Notes on designing a binder for a LysR family transcriptional regulator from Pandoraea

The target is a LysR family transcriptional regulator from Pandoraea, possibly a single domain of it, and the binder is a small helical protein.

Target sequence: MPAAIRNSLLWIFDAFERNETYIHKRMFGADAAYLNGLQCLAVIDKDAPWDGLLVCTSHVHHAALIREMPALRAHPVLGKWLYVPQSDPSFEAVAQRAVALVLAGDPRIGIEPRPRGPRRPRKSGPPRSRGPA

Starting binder sequence: MDEDAVRKALIKLVAKISRGEKISRDEIREALKYLDSREDIREFFRALVKRMGNSEEIHHFDTQLDNIEDSPDSEEAKVEFLFYLVSNFAQKQ

Predicted structure:
Amino acid sequence: MPAAIRNSLLWIFDAFERNETYIHKRMFGADAAYLNGLQCLAVIDKDAPWDGLLVCTSHVHHAALIREMPALRAHPVLGKWLYVPQSDPSFEAVAQRAVALVLAGDPRIGIEPRPRGPRRPRKSGPPRSRGPA
Amino acid sequence: MDEDAVRKALIKLVAKISRGEKISRDEIREALKYLDSREDIREFFRALVKRMGNSEEIHHFDTQLDNIEDSPDSEEAKVEFLFYLVSNFAQKQ
């Protein structure tokens, strides 16, 4: 059997495929959508509370986003983010709305990734060794 | 923090994960009890992920630690986060 992506929720990101700024990254059994360099959404199809959609946001936006999508709640582990489990009756409607907000550039959704650590400074001077050619 | 106890806990977890053994929440909680600051916990998780993950997973992990709550309940959130990470490593075999 070919090695297929096992995340059953990847279809949520289908609307992003035509967006030139969209980048999909897989990590630790989750799939994340980045738009314009911001991590916006993640989907996970494991066991609760790792089952559903995470909306990447910050505490200041919780009340407004929950008012708009009442099924959202703070994730019990990643509590700065909002979450709706796949088992929620509103799951698909919330996912569609979250995707639409992201595509519209809603400023409440999207987290700048942590900068990558600096590489060791390069030593001045010419390289001392040459690899076999 | 007790560096010797932390190092022993890291080596034990890495060995179990490398053998595909399940890690319990209690084992993770025990490892974390010697870590008193967010930066100590970050360094421990980083060392674990570095031995078991790839560069993108390390970067994503660093980002996600900022999302764990800084509250009394955040101790269990740290246990659950590490439990999720190691469970996904152990199941990739």

Every structure and every outcome below is computed, with binding judged in silico from how a model rates the interface, and nothing here has been measured.

The first mutant carries two substitutions, glutamate 56 to arginine and phenylalanine 89 to histidine. It performs about as well in silico as the starting design, which therefore remains the working design. Glu56, on the binder's fourth helix, forms a salt bridge with target Arg116; the new arginine only grazes that residue, presumably because the two positive charges repel. On the fifth helix, Phe89 packs against target Phe28, and histidine loses that contact. The binder also shifts on the target, and the contacts do not show why the losses cost so little.

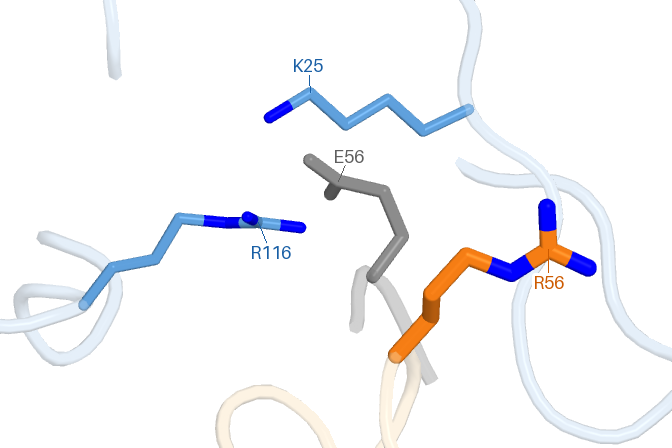
Glutamate 56 to arginine, near target Lys25 and Arg116, with the old side chain in gray, the new one in orange and the target in blue. Dashes in these pictures mark polar contacts in a single prediction; the discussion ignores those that don't recur across predictions.

The next mutant combines arginine 42 to isoleucine with isoleucine 68 to valine. It outperforms the starting design in silico and becomes the working design. Arg42, on the third helix, sits close to target Arg114; isoleucine has no lasting contact there, so relief from like-charge repulsion may help. Residue 68, on the fourth helix, touches target Val77 and Leu78 only lightly before and after. With the pose shifted, binder Asp70 now hydrogen-bonds to target His59, and binder Asn67 packs against target Lys80. The two substitutions are not separated, so neither can claim the gain.

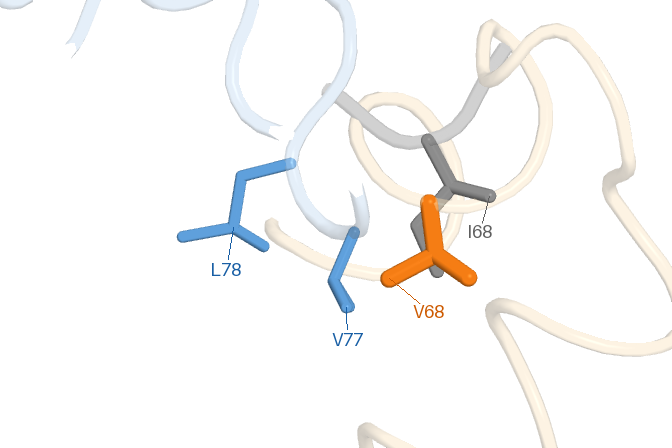
Isoleucine 68 to valine, beside target Val77 and Leu78.

Glutamate 80 to leucine and lysine 92 to histidine come next, both on the fifth helix. This mutant is predicted to diminish binding severely, and the working design stands. Glu80 packs against target Val77, while Lys92 has no lasting contact with the target. The model does not settle on a reliable pose for the mutant, so its new contacts cannot be read and the cause stays open.

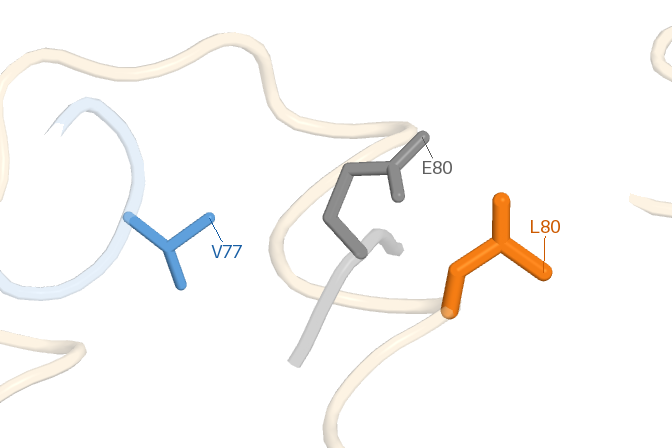
Glutamate 80 to leucine, laid onto the earlier design's pose beside target Val77.

Another mutant pairs alanine 77 to leucine with glutamate 80 to arginine. It underperforms the working design by a wide margin in silico and is set aside. Both original residues pack against target Val77 from the fifth helix. Again there is no trustworthy pose to examine. One possible reason is that the larger leucine crowds a place that suits alanine, but the arginine could be equally to blame.

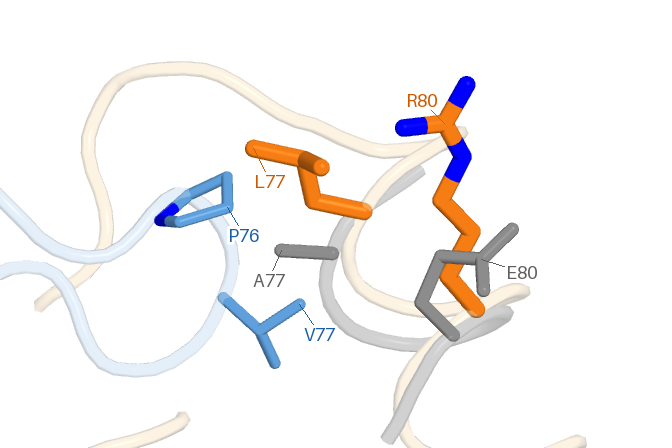
Alanine 77 to leucine and glutamate 80 to arginine, laid onto the earlier design's pose near target Pro76 and Val77.

Now take asparagine 67 to alanine with asparagine 88 to valine. The mutant is expected to enhance affinity and becomes the working design. On the fourth helix, the Asn67 side chain hydrogen-bonds to the backbone of target Gly79 and Lys80. Alanine gives that up, yet still packs against target Leu78 and Trp81, and backbone-to-backbone hydrogen bonds join it to Gly79 and Lys80. On the fifth helix, Asn88 only brushes the target, whereas valine packs against Phe28 and Gly29, plausibly because a nonpolar side chain suits that phenylalanine. Elsewhere, binder Glu56 gains a salt bridge with target Lys25, while binder Asp70 loses its contacts with target His59 and Lys80.

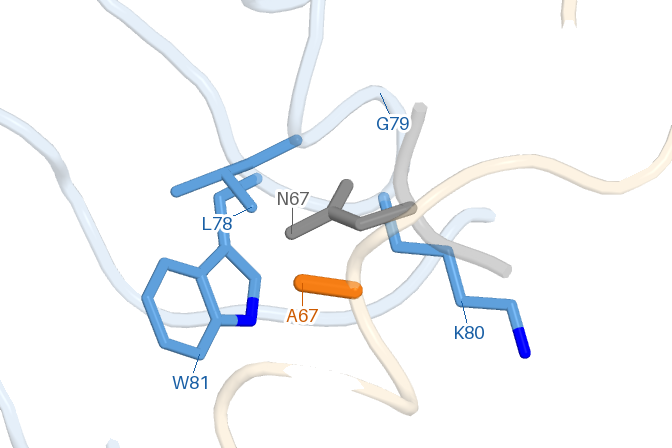
Asparagine 67 to alanine, near target Leu78, Gly79, Lys80 and Trp81.

The following mutant changes glutamine 64 to lysine and returns alanine 67 to asparagine. In silico it is level with the working design, which is kept. Gln64, on the fourth helix, packs against target Phe28 and hydrogen-bonds to target Gln39; lysine loses the hydrogen bond but packs against both Phe28 and Trp81. Asn67 regains its side-chain hydrogen bonds to the backbone of Gly79 and Lys80. Against this, binder His60 loses its hydrogen bond to target Tyr34, and binder Glu69 loses its own to target His59. The gains and losses may roughly cancel.

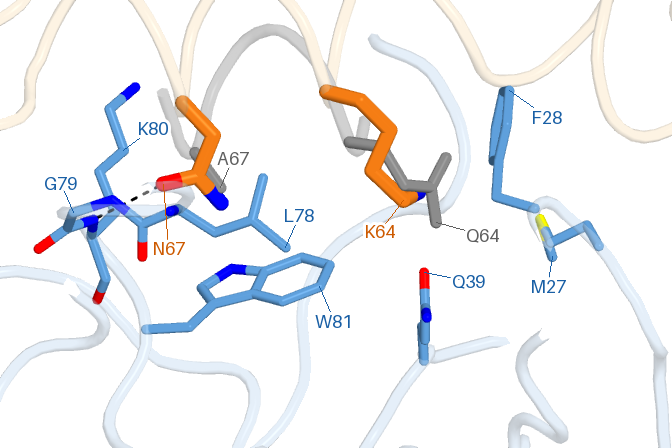
Glutamine 64 to lysine and alanine 67 to asparagine, among target Met27, Phe28, Gln39, Leu78, Gly79, Lys80 and Trp81.

Glutamate 43 to alanine and glutamate 57 to glutamine form the next pair. This mutant is predicted to diminish binding, so the working design is unchanged. Glu43, on the third helix, forms a salt bridge with target Arg119, and alanine cannot. On the fourth helix, Gln57 keeps all of Glu57's contacts: packing against target Met27 and Phe28, and a side-chain hydrogen bond to the backbone of Phe28. Binder Glu56 also loses its salt bridge with target Lys25. The likely theme is lost negative charge facing a basic target.

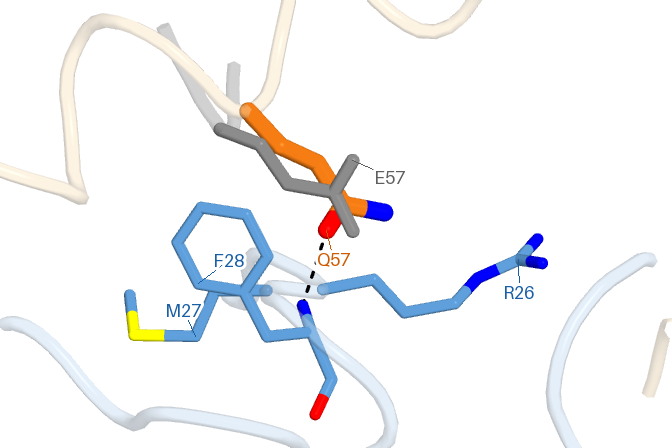
Glutamate 57 to glutamine, near target Arg26, Met27 and Phe28.

Position 57 changes again in a mutant with glutamate 57 to phenylalanine and alanine 67 to serine. It falls far behind the working design in silico and is not carried forward. Phe57 still packs against target Met27 and Phe28 but loses the hydrogen bond to the Phe28 backbone, as expected of a side chain with no polar group. Ser67 keeps the contacts of Ala67, so the contacts at that position reveal no fault. The pose shifts too, and binder Gln64 loses its hydrogen bond to target Gln39.

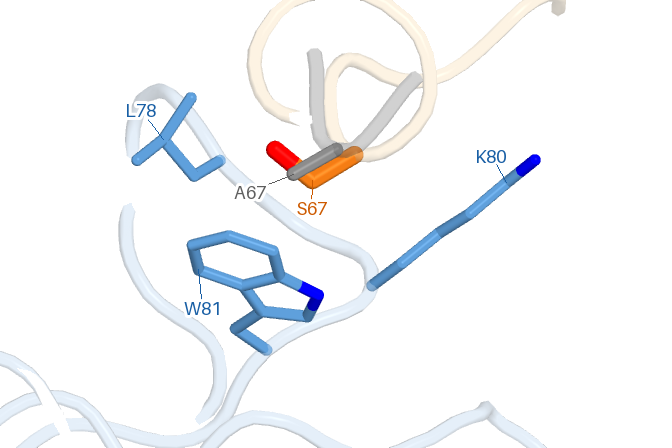
Alanine 67 to serine, near target Leu78, Lys80 and Trp81.

The same two positions now receive glutamate 57 to alanine and alanine 67 to glutamine. Affinity is expected to be greatly reduced, and the working design stays in place. Neither new residue keeps a lasting contact with the target: the packing and hydrogen bond of Glu57 go, as do the packing and backbone hydrogen bonds at position 67. Binder Val49 also leaves target Phe28 as the pose moves. Glutamine may simply be too bulky where alanine sits, though the loss of Glu57 clouds the comparison.

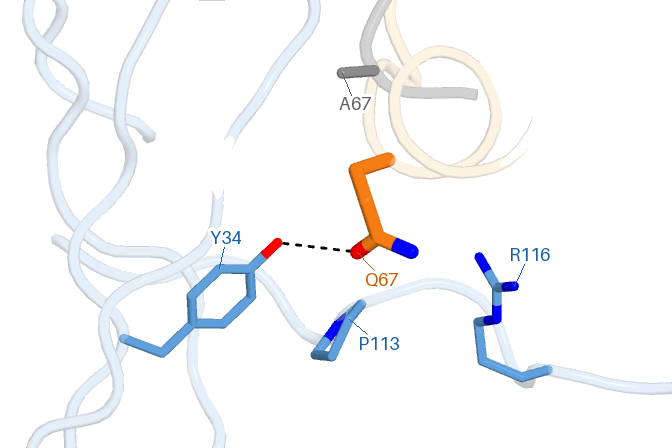
Alanine 67 to glutamine, with the old binder laid onto the new pose, near target Tyr34, Pro113 and Arg116.

On the fifth helix, a mutant takes phenylalanine 81 to glutamine and tyrosine 84 to isoleucine. It is predicted to diminish binding drastically, and the working design holds. Phe81 packs against target Val77 and Leu78. Tyr84 packs against target Phe28, Lys46 and Trp50, and its side chain hydrogen-bonds to the backbone of Phe28. The mutant has no dependable pose, but removing two aromatic rings from a largely nonpolar contact area is a plausible cause.

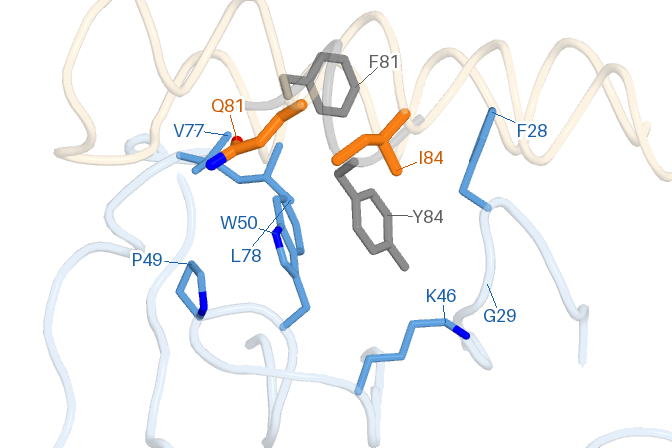
Phenylalanine 81 to glutamine and tyrosine 84 to isoleucine, laid onto the earlier design's pose among target Phe28, Gly29, Lys46, Pro49, Trp50, Val77 and Leu78.

Next come glutamate 69 to aspartate and phenylalanine 81 to methionine. This mutant underperforms in silico, and the working design remains. Glu69, on the fourth helix, hydrogen-bonds to target His59; aspartate does not, possibly because its side chain is shorter. Met81 has only slight contact with target Trp50, Val77 and Leu78, where phenylalanine packs firmly against the last two. The pose shifts, and binder Gln64 loses its contacts with target Phe28 and Gln39.

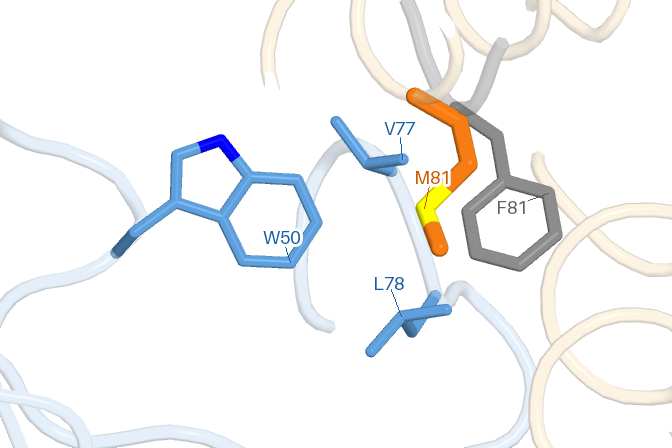
Phenylalanine 81 to methionine, near target Trp50, Val77 and Leu78.

A further mutant has tyrosine 84 to threonine and valine 88 to tyrosine. It is far weaker than the working design by prediction, and is dropped. Thr84 gives up the hydrogen bond to the Phe28 backbone and nearly all the packing, leaving a faint touch on target Trp50; it is probably too small to replace the ring. Tyr88 still packs against target Phe28 but no longer against Gly29. Binder Val49, Glu56 and Glu57 also lose packing contacts.

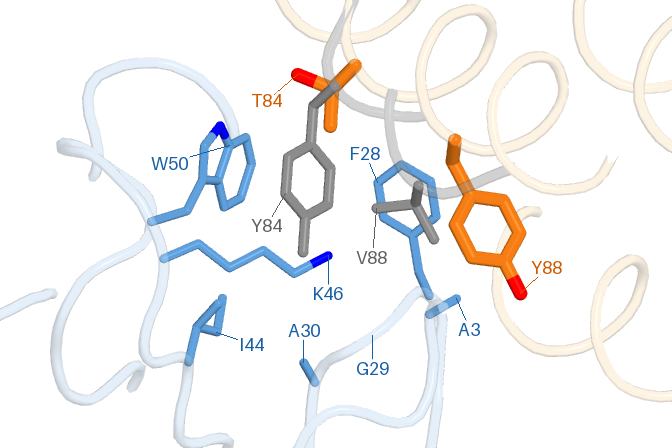
Tyrosine 84 to threonine and valine 88 to tyrosine, near target Ala3, Phe28, Gly29, Ala30, Ile44, Lys46 and Trp50.

Aspartate 62 to leucine is then joined with phenylalanine 81 to tyrosine. The mutant is expected to reduce affinity strongly, leaving the working design as it was. Asp62, on the fourth helix, lightly touches target Arg114 and Arg116, and Phe81 packs against Val77 and Leu78. No reliable pose is available for the mutant. Losing a negative charge beside two arginines may contribute, but the effect of the tyrosine cannot be separated from it.

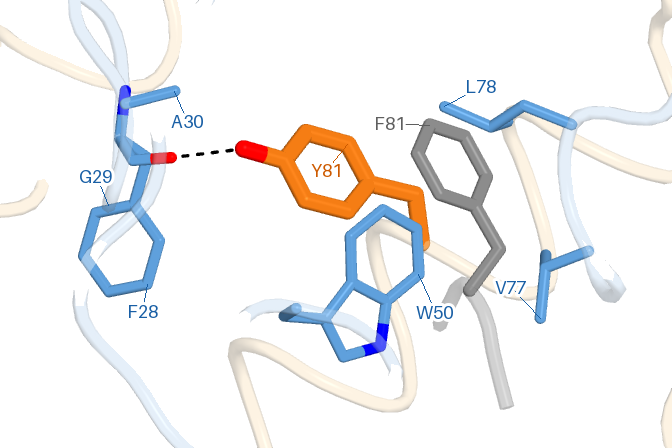
Phenylalanine 81 to tyrosine, near target Phe28, Gly29, Ala30, Trp50, Val77 and Leu78.

Glutamine 64 to leucine and aspartate 70 to glutamate make up the next mutant, both on the fourth helix. It is predicted to boost binding and becomes the working design. Leu64 trades the hydrogen bond to target Gln39 for packing against Met27, Phe28, Leu78 and Trp81, a nonpolar group that should welcome it. Glu70 packs against target His59 and Lys80, and its backbone hydrogen-bonds to His59, where Asp70 has no lasting contact. Binder Ser71 gains side-chain hydrogen bonds to the backbone of target Val77 and Gly79. In exchange, binder Glu56 loses its salt bridge with Lys25. Credit belongs to the pair.

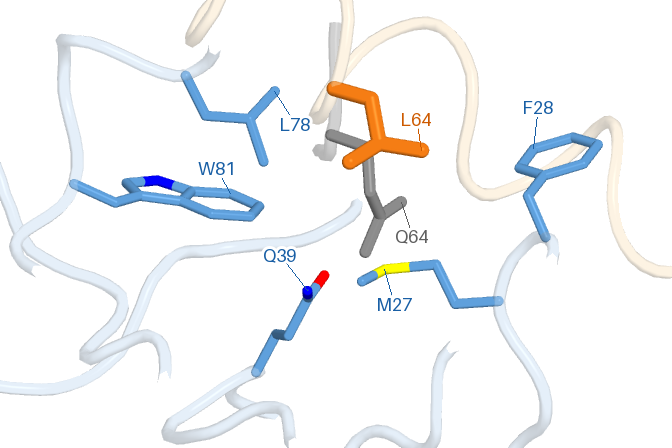
Glutamine 64 to leucine, near target Met27, Phe28, Gln39, Leu78 and Trp81.

Alanine 67 to glycine and valine 88 to glutamate follow. In silico the mutant falls short of the working design, which is retained. Gly67 keeps the backbone hydrogen bonds to target Gly79 and Lys80 but loses the packing against Leu78 and Trp81, as it has no side chain to offer. Glu88 gains a salt bridge with target Lys46 and still packs against Phe28, though not Gly29. Binder Glu57 also loses its hydrogen bond to the Phe28 backbone.

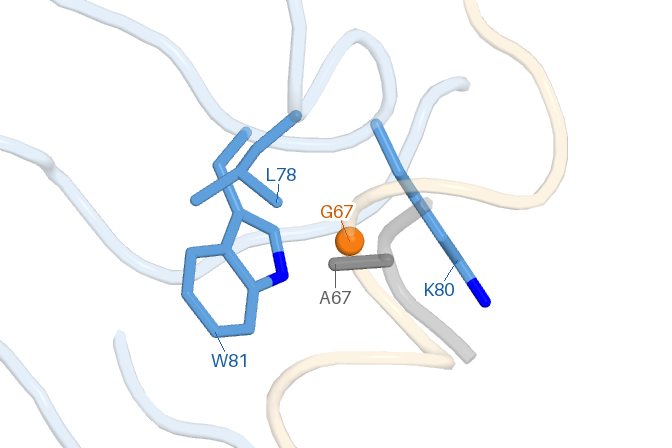
Alanine 67 to glycine, near target Leu78, Lys80 and Trp81.

Two positions with little or no contact change next: alanine 47 to leucine, on the third helix, and histidine 59 to asparagine, on the fourth. The mutant outperforms the working design in silico and replaces it. Residue 47 has no lasting contact before or after, and binder His59 merely grazes target Pro113, a touch that asparagine loses. The differences lie elsewhere: binder Glu56 regains its salt bridge with target Lys25, Glu57 again packs against Met27, and His60 hydrogen-bonds to Lys25. How the substitutions bring this about is not evident from the contacts.

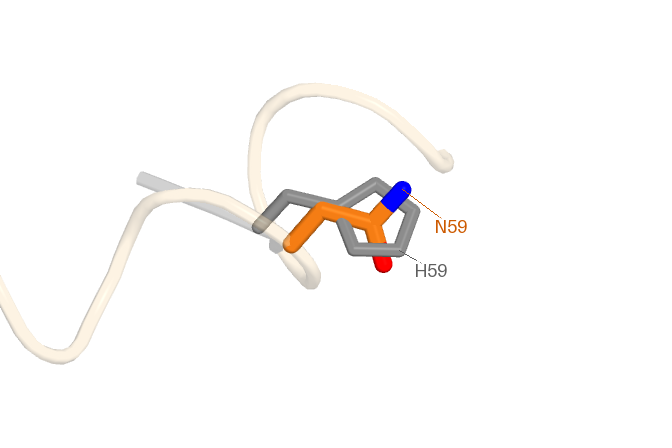
Histidine 59 to asparagine, with no target residue close enough to be drawn.

Arginine 46 to tyrosine and glutamate 80 to alanine are tried together. This mutant is predicted to diminish binding, and the working design is kept. Residue 46, on the third helix, lacks a lasting contact either way, and Ala80 still packs against target Val77 as Glu80 does. Binder His60 swaps its hydrogen bond to Lys25 for one to the backbone of Arg26, and Phe61 loses its packing against Phe28. Lost negative charge at position 80 may matter, but the direct contacts do not settle it.

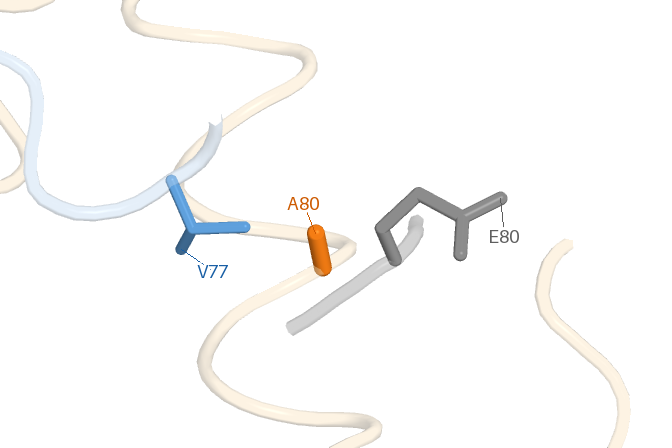
Glutamate 80 to alanine, beside target Val77.

The best design overall is therefore the mutant that added leucine 47 and asparagine 59, and it is predicted to bind far better than the starting design.

Final binder sequence: MDEDAVRKALIKLVAKISRGEKISRDEIREALKYLDSREDIIEFFRLLVKRMGNSEEINHFDTLLDAVEESPDSEEAKVEFLFYLVSVFAQKQ

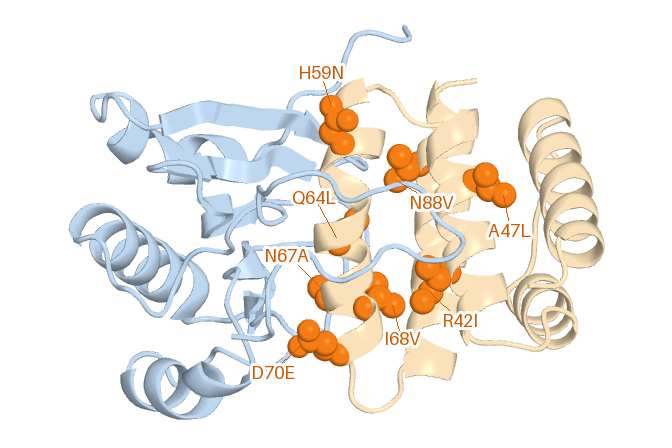
The whole final complex, with the target in pale blue, the binder in pale orange and the side chains that differ from the start as orange spheres.

What does this target want from a binder? The predictions favor a nonpolar and aromatic core, with acidic groups placed near the target's basic residues. At the core, Tyr84 meets target Phe28, Lys46 and Trp50, and Phe81 meets Val77. Every replacement tried at either position accompanies a predicted loss, even tyrosine for Phe81, so both aromatics are best kept. Leucine at 64 suits Phe28, Leu78 and Trp81, and valine at 88 suits Phe28; tyrosine or glutamate at 88 appears only in weaker mutants. Position 67 favors a small side chain that packs while the backbone bonds to Gly79 and Lys80. Alanine serves well and asparagine appears tolerable, whereas glycine, serine and glutamine all occur in poorer mutants.

Among the acidic residues, Glu57 is the one to guard, since glutamine, phenylalanine and alanine there all coincide with losses. Glu80 shows the same pattern. Glu56 can pair with Lys25, and Glu70 with Lys80, though arginine at 56 made little difference in the starting design. Avoid placing positive charge near Arg114, and be wary of enlarging Ala77. Because substitutions were always made in pairs, these are leanings rather than proven rules for single positions.